# Nanobody substitutions against a HIT domain-containing protein

Target, a HIT domain-containing protein from a Thermoplasmata archaeon: MPPGTPSAEPCIFCDIVAHRAPAYLVYEDAEAIAFLDIFPFTRGHLLVVPRHHVPRLTDLAPEEHAPYIRALATICRRAERLSPDYNVTLNQGAAAGQIVFHLHFHVIPRYGEANPFTPSARRRLSEEEARALVAELSPP

Starting nanobody (VHH): QVQLVESGGGLVQPGRSLRLSCAASGYTIRLYTMAWYRQAPGKQRELVASIYYNDYTRYADSVKGRFTISRDNGKNTVYLQMNSLKPEDTAVYYCNVNGGNYWGQGTQVTVSS

This is the structural model for those sequences.
Amino acid sequence: MPPGTPSAEPCIFCDIVAHRAPAYLVYEDAEAIAFLDIFPFTRGHLLVVPRHHVPRLTDLAPEEHAPYIRALATICRRAERLSPDYNVTLNQGAAAGQIVFHLHFHVIPRYGEANPFTPSARRRLSEEEARALVAELSPP
Amino acid sequence: QVQLVESGGGLVQPGRSLRLSCAASGYTIRLYTMAWYRQAPGKQRELVASIYYNDYTRYADSVKGRFTISRDNGKNTVYLQMNSLKPEDTAVYYCNVNGGNYWGQGTQVTVSS
């Protein structure tokens, strides 16, 4: 079990952090992991997740803030390989659209489209597209 | 309003099979973690099986190889196929989304000769 998050409830991000469940990883360090969203709003939509299972940013211990934000900034720089413009968003709580209650930022590259943030835009990412994106977004 | 309705329970002999269904309404299950829990009399509710948005599944050790969780996003329904049932599988079975606080009445499964 990850430290500080003892729960019997299932969490896909905990299972990804523990390498029990598959994900298209582009980054990991001691504090955080980042991988492709398989129902992306745009090409290259990334999730940046702390290893510690907490549902909200406000539940993350102060000493974990800096390492987590450093990981987020690293991922933003990776996203810049796809587009200079991107959204960084956080949904906190079900009413705000949070579906997985393990803290995560979205990094969503933008390509000049009008409004990609619609439920119908979220189609499953193909394995071929995912592999291409992992190659593009991983270290050289 | 979000509703989860479990069905398919019953009384069966050891070694037989049952298929539980969980029909969801008020939201679309495609992006959510769906899970089956069970609670036997006098025991704590325990996780039995889960299926994640990426179709990865996870099972309690006591049911691995016997139970299969699946979902049909078109019918907005989650299933639990329970094979080779044993008396210790006797419990009320509950469907749950994301480990949330909403628990319906469940469906009783009784395995007895």

Numbering is sequential along each chain. All structures and binding effects here are computed, with none measured experimentally.

The site is mostly loops. In the starting design, binder Y52 lies against target P10, C11, I12 and D15, while binder T33, L47 and S50 also touch P10. Binder Y56 covers target R20, A21 and P22, and binder R30, L31 and Y53 gather at target F39. Salt bridges join binder D55 to target R124 and binder R58 to target D15. Each variant is compared with its parent, the best design up to that point.

## Y53I

Predicted binding is stronger with Y53I. The CDR2 tyrosine touches target I12, I38 and F39, whereas isoleucine keeps only F39. Elsewhere, binder R45 gains contact with target P3. A compact aliphatic group may fit this hydrophobic patch more easily, though the contacts do not clearly explain the gain. The variant becomes the parent.

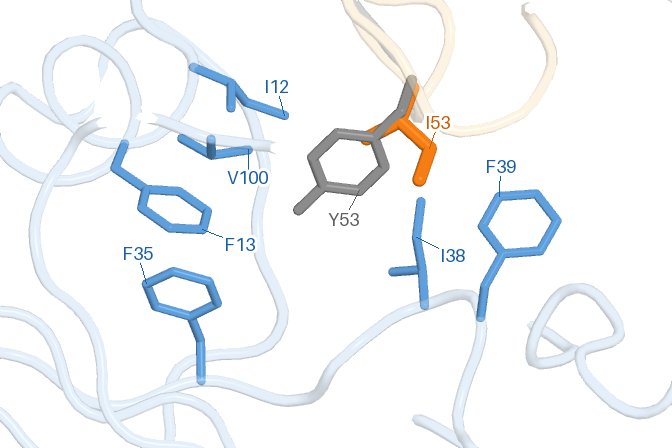
Y53I beside target I12, I38 and F39, with the old side chain in gray, the new one in orange and target residues in blue. Dashes in these pictures mark polar contacts in a single prediction; a bond that most other predictions lack is treated as absent in the text.

## D55P/Y56H

D55P/Y56H has a large negative predicted effect and yields no reliable binding geometry. Proline cannot replace the salt bridge from binder D55 to target R124, and it restricts the CDR2 backbone. Histidine offers a smaller, more polar ring to target R20, A21 and P22. Either substitution could be responsible, and neither is kept.

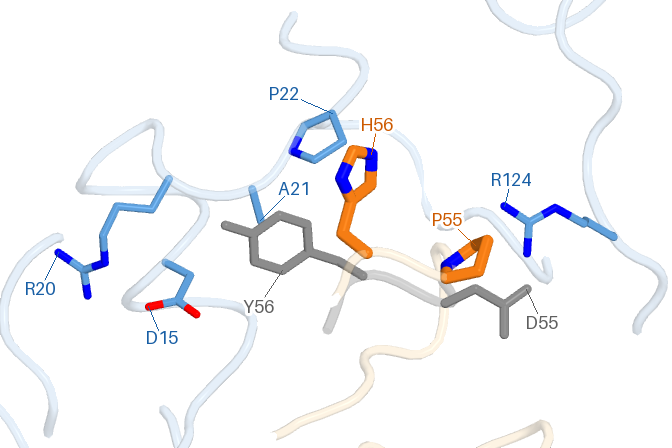
D55P and Y56H near target R20, A21, P22 and R124.

## T28D/N54L/G99V

With T28D/N54L/G99V, predicted binding is much weaker and the nanobody's placement is uncertain. Binder N54 hydrogen bonds to the backbone of target P22, which a leucine side chain cannot do. Binder T28 and G99 have no steady target contacts, although replacing glycine could reshape CDR3. The three effects cannot be separated, and the parent stays.

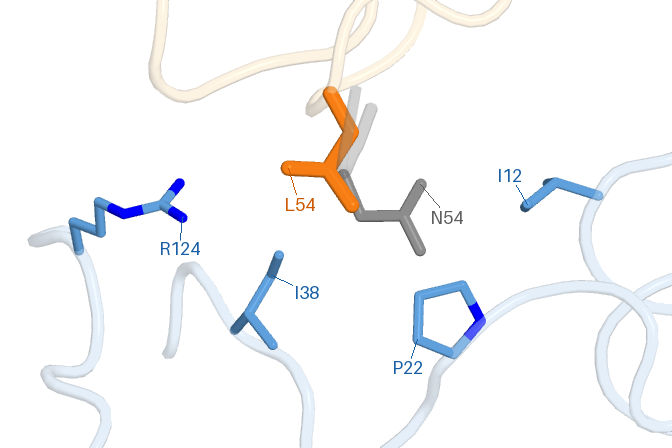
N54L among target I12, P22, I38 and R124.

## N54D/G99Y

The predicted effect of N54D/G99Y is strongly negative, with no dependable model of the complex. Aspartate resembles asparagine in shape but lacks the amide hydrogens that probably bond to the backbone of target P22. Tyrosine adds considerable bulk to CDR3. This variant and the last both alter binder positions 54 and 99, so either position may be the sensitive one.

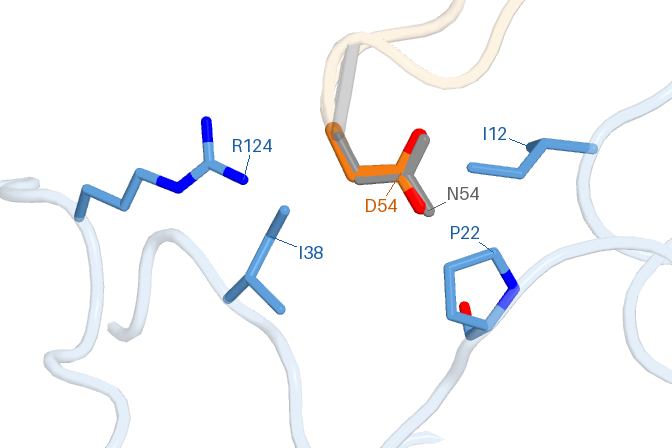
N54D near target I12, P22, I38 and R124, overlaid on the parent's pose.

## Y56F

Y56F leaves predicted binding about the same. Phenylalanine still covers target R20, A21 and P22, but gives up the hydrogen bond to the R20 backbone. Binder R30 also loses a hydrogen bond to the backbone of target R122. The ring therefore seems to matter more than its hydroxyl. The parent keeps Y56.

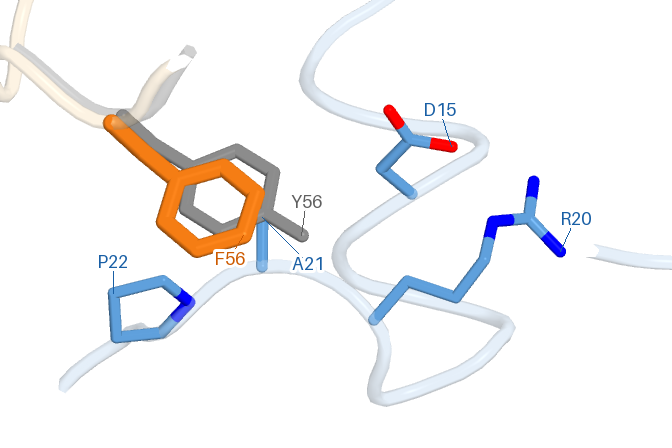
Y56F beside target D15, R20, A21 and P22.

## Y56R

Predicted binding is far weaker with Y56R, and no convincing arrangement emerges. Arginine replaces the flat ring over target R20, A21 and P22 with a flexible, positive side chain. Lost ring contact and repulsion from target R20 are both plausible causes. The substitution is dropped.

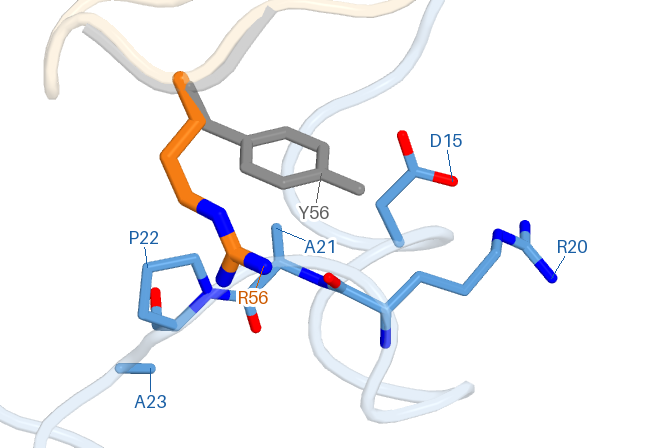
Y56R near target R20, A21 and P22, overlaid on the parent's pose.

## Y32A/Y56F/R58N

The predicted effect of Y32A/Y56F/R58N is positive. Binder R58 forms a salt bridge with target D15 but sits close to the like charge of target R20. Asparagine hydrogen bonds to D15 without that repulsion. Binder F56 keeps the ring contacts, while A32 only grazes target I99, which the tyrosine rested against.

Y56F is neutral alone, so the gain probably involves one or both of the other substitutions. Charge relief is an attractive explanation, but R58N is not isolated. All three carry forward.

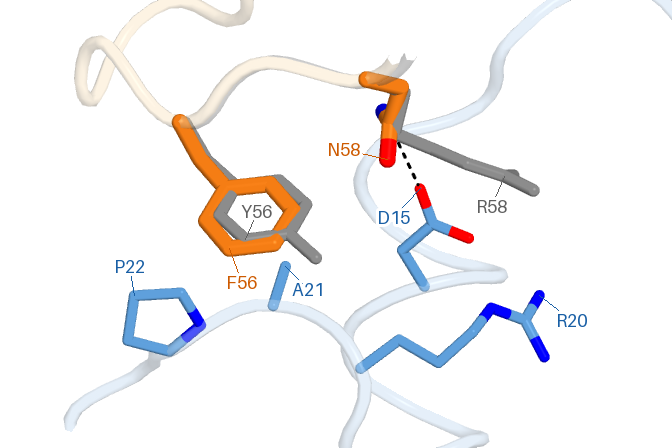
Y56F and R58N beside target D15, R20, A21 and P22.

## Y27W/Y52D/N98Y

Y27W/Y52D/N98Y makes predicted binding much weaker, leaving the complex poorly defined. Y52D removes the ring lying along target P10 to D15 and puts a negative charge near D15. N98Y replaces a residue that hydrogen bonds to the backbone of target I99, and Y27W enlarges one that only brushes I99. Y52D looks the most disruptive, but any could contribute. The parent stays.

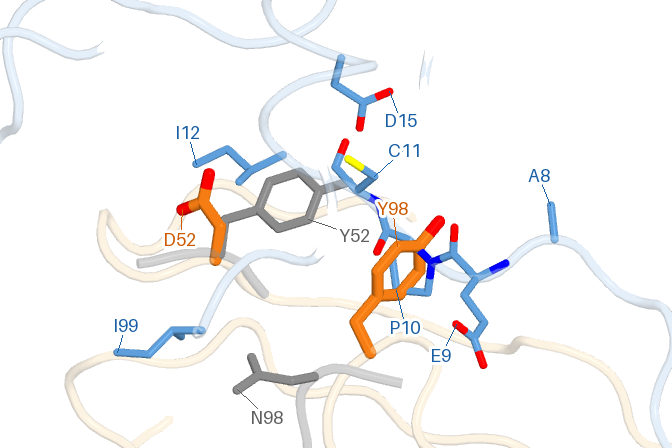
Y52D and N98Y near target P10, C11, I12, D15 and I99, overlaid on the parent's pose.

## R30K/L31F

R30K/L31F gives stronger predicted binding. In CDR1, lysine keeps the contact with target F39 but loses arginine's hydrogen bonds to the backbone of target P119 and R122. Phenylalanine retains leucine's contacts with target F39 and R122 and lets go of target I99. An aromatic ring may suit these aromatic and cationic neighbors, although neither substitution is tested alone. The pair forms the new parent.

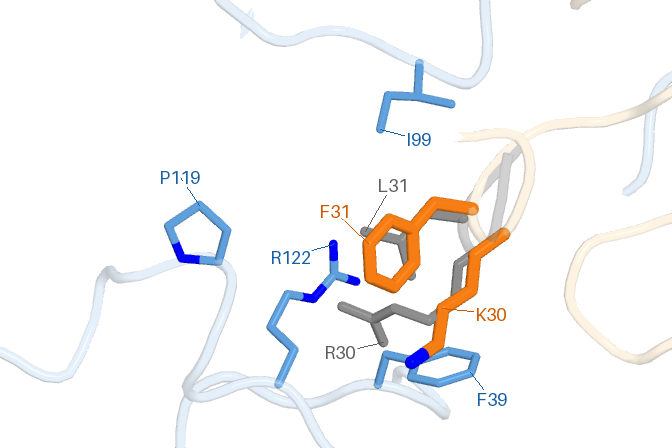
R30K and L31F among target F39, I99, P119 and R122.

## Y52F

Y52F has a large negative predicted effect, and the nanobody no longer docks reliably. In the parent, binder Y52 lies against target P10, C11, I12 and D15, hydrogen bonding to D15 and the C11 backbone. Phenylalanine removes only the hydroxyl, which suggests that this group anchors the interface, unlike the hydroxyl at binder position 56. Y52 stays.

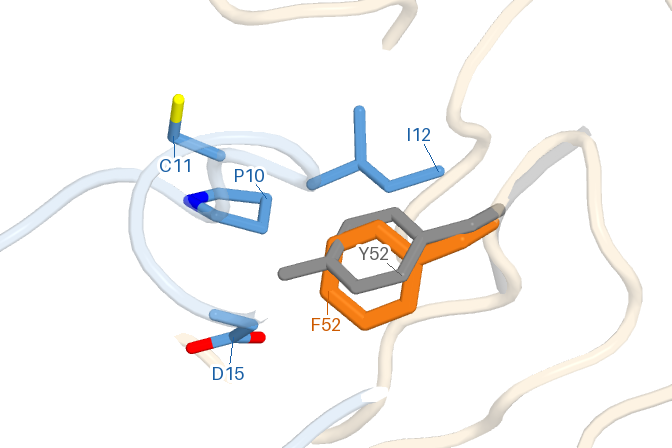
Y52F near target P10, C11, I12 and D15, overlaid on the parent's pose.

## F31Y/T33E/N54D

Predicted binding becomes far weaker with F31Y/T33E/N54D, and the binding geometry is unresolved. F31Y adds a hydroxyl near target F39 and R122, and T33E puts a charge against nonpolar target P10. N54D again threatens the hydrogen bond to the backbone of target P22. Every variant so far that replaces N54 fares badly, but always alongside other substitutions. None is kept.

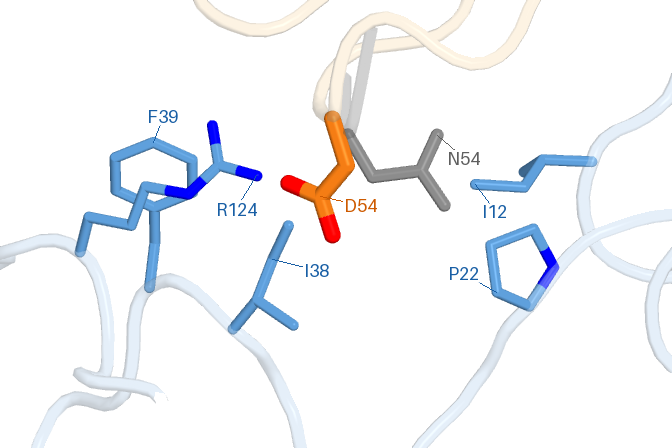
N54D near target P22, I38 and R124, overlaid on the parent's pose.

## F56M

For F56M, the predicted effect is strongly negative, with no trustworthy placement. Methionine is hydrophobic, but its flexible chain lacks the broad face that phenylalanine presents to target R20, A21 and P22. Shape appears to matter here beyond hydrophobicity, and F56 is retained.

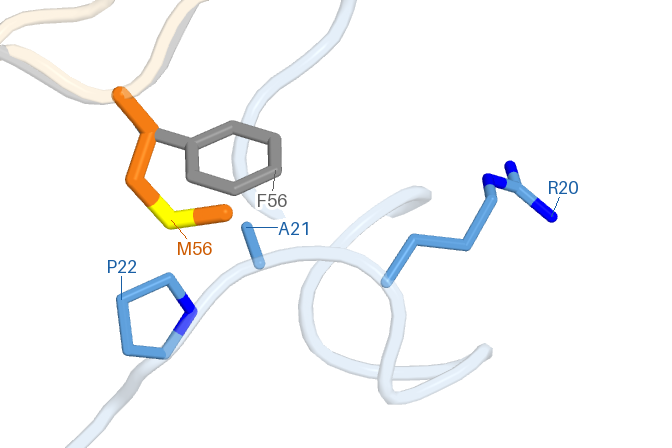
F56M near target R20, A21 and P22, overlaid on the parent's pose.

## Y52L

Y52L leaves predicted binding much weaker and the docking uncertain. Leucine could offer nonpolar surface to target P10 and I12, but its side chain cannot hydrogen bond to target C11 or D15. Together with Y52F, this suggests that hydrophobic contact alone is insufficient here. The parent is unchanged.

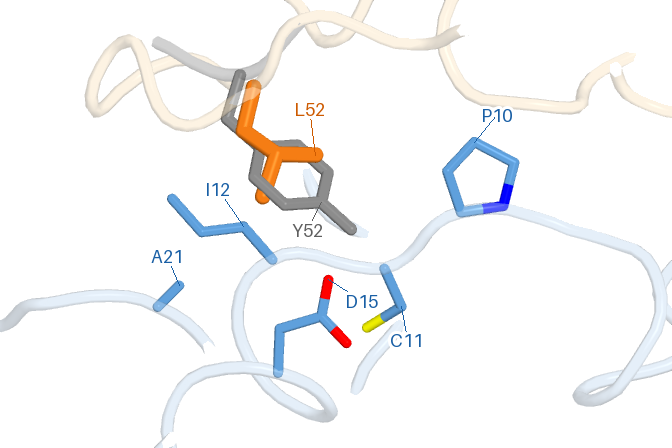
Y52L near target P10, C11, I12 and D15, overlaid on the parent's pose.

## Y52Q/D55Y

The pair Y52Q/D55Y has a large negative predicted effect and produces no credible complex. Glutamine can hydrogen bond, but lacks tyrosine's reach and its ring against target P10 and I12. D55Y also removes the charge that pairs with target R124. Given the single substitutions at binder position 52, Y52Q may be enough to explain the loss. Both are dropped.

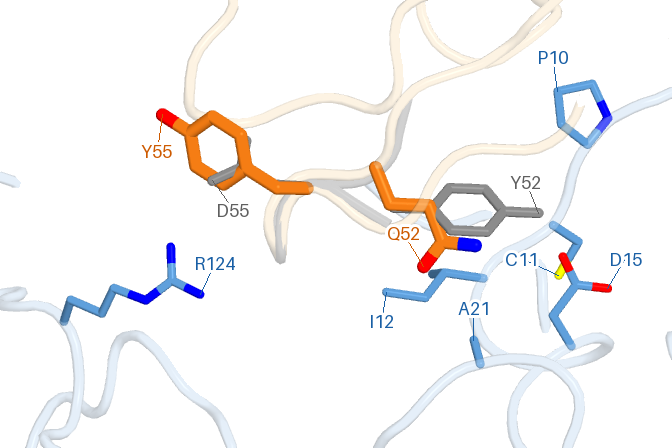
Y52Q and D55Y near target P10, C11, I12, D15 and R124, overlaid on the parent's pose.

## F56M/N98V

With F56M/N98V, predicted binding is far weaker. Methionine touches only target A21, losing R20 and P22. Binder position 98 moves from faint contact with target I99 and F101 to resting against target E9 and P10. Binder Y37 gains a hydrogen bond to target E9, and binder R45 meets target P3.

Meanwhile, binder T33 leaves target P10, and the hydrogen bonds from binder N54 to target P22 and binder N58 to target D15 disappear. The nanobody seems to shift, with the new contacts failing to compensate. F56M alone is similarly damaging, so N98V provides no rescue, and the parent stays.

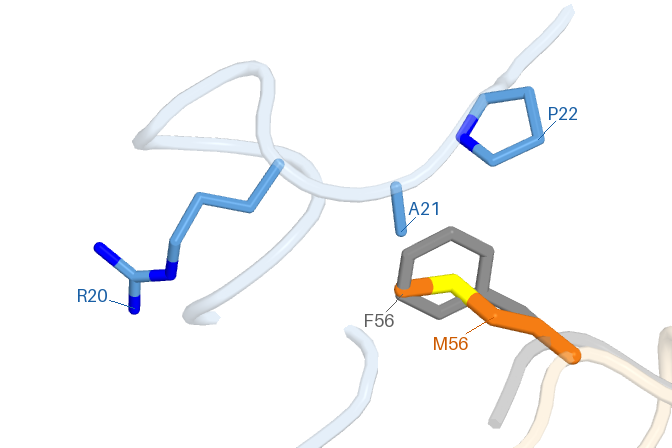
F56M beside target R20, A21 and P22.

## I53V

The predicted effect of I53V is roughly neutral. Valine keeps the contact with target F39 and also touches target I38. Both side chains are branched and nonpolar, and this patch appears to accept either. The parent keeps I53.

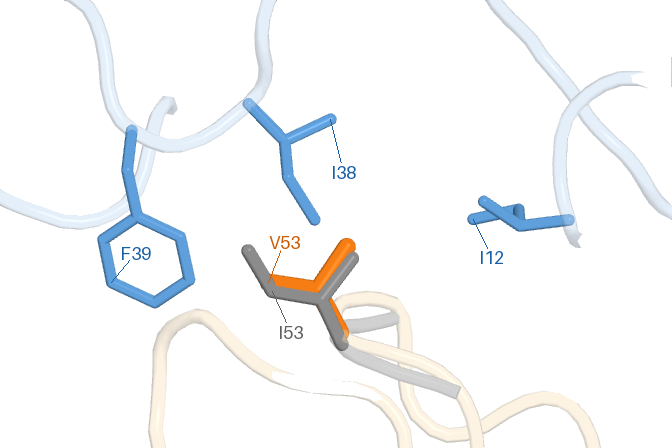
I53V beside target I12, I38 and F39.

## A32M/F56L

A32M/F56L gives much weaker predicted binding, with no well-defined docking. Methionine adds bulk where binder A32 only skims target I99, and leucine removes the ring over target R20, A21 and P22. The result fits the other nonaromatic replacements at binder position 56, although A32M may contribute. Neither carries forward.

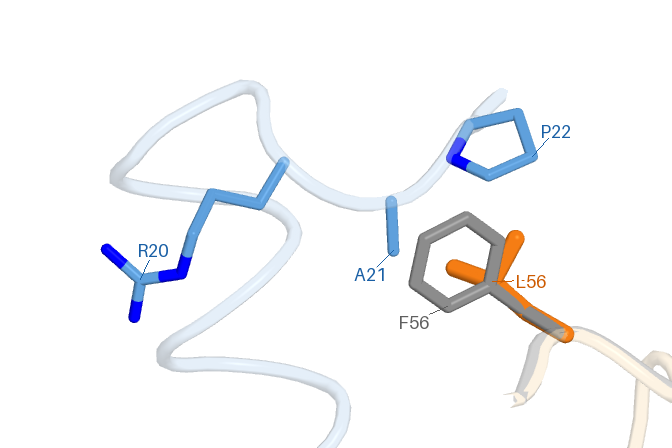
F56L near target R20, A21 and P22, overlaid on the parent's pose.

## Y27F/T33V/S50N

The predicted effect of Y27F/T33V/S50N is strongly negative, and the nanobody's position is uncertain. Binder T33 and S50 both touch target P10. Valine removes the hydroxyl of the first, while asparagine enlarges the second and could crowd the proline. Binder Y27 makes only slight contact with target I99. The cause is unresolved, and the parent stays.

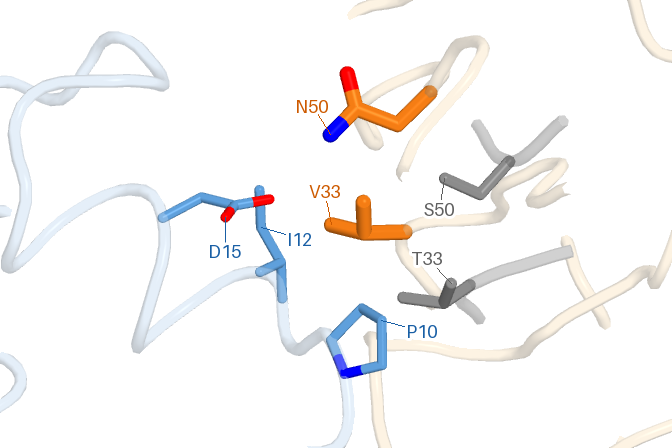
T33V and S50N near target P10, I12 and D15.

## Final design

The best design is the R30K/L31F variant, which carries R30K/L31F/Y32A/Y53I/Y56F/R58N relative to the start. Its predicted binding is far stronger than the starting nanobody's, and its interface is modelled with confidence.

Final sequence: QVQLVESGGGLVQPGRSLRLSCAASGYTIKFATMAWYRQAPGKQRELVASIYINDFTNYADSVKGRFTISRDNGKNTVYLQMNSLKPEDTAVYYCNVNGGNYWGQGTQVTVSS

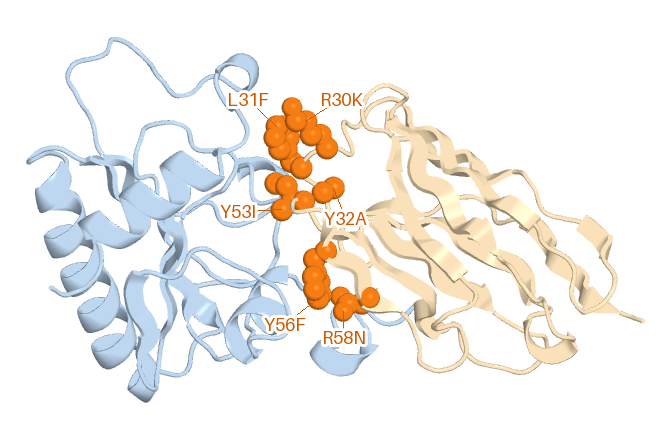
The final complex, with the target in pale blue, the binder in pale orange and side chains that differ from the start as orange spheres.

## What the target wants from a binder

The predictions favor an interface centered on CDR2, with the clearest evidence at binder positions 52 and 56. Position 52 calls for tyrosine, whose ring lies along target P10 to D15 while it hydrogen bonds to C11 and D15. Position 56 calls for phenylalanine or tyrosine over target R20, A21 and P22.

Around target F39, the predictions favor isoleucine or valine at binder position 53, and K30 with F31 as a pair. Binder N58, a neutral partner for target D15, is favored in combination with A32 and F56. Binder N54 at the target P22 backbone, D55 opposite target R124, and the small T33 and S50 at target P10 are worth keeping, although they are only ever changed alongside other residues.

The substitutions to avoid are those that remove the hydroxyl at binder position 52 or put a flexible, aliphatic or charged side chain at 56. Extra contacts are a poor guide on their own, since predicted binding can strengthen even as peripheral ones are lost.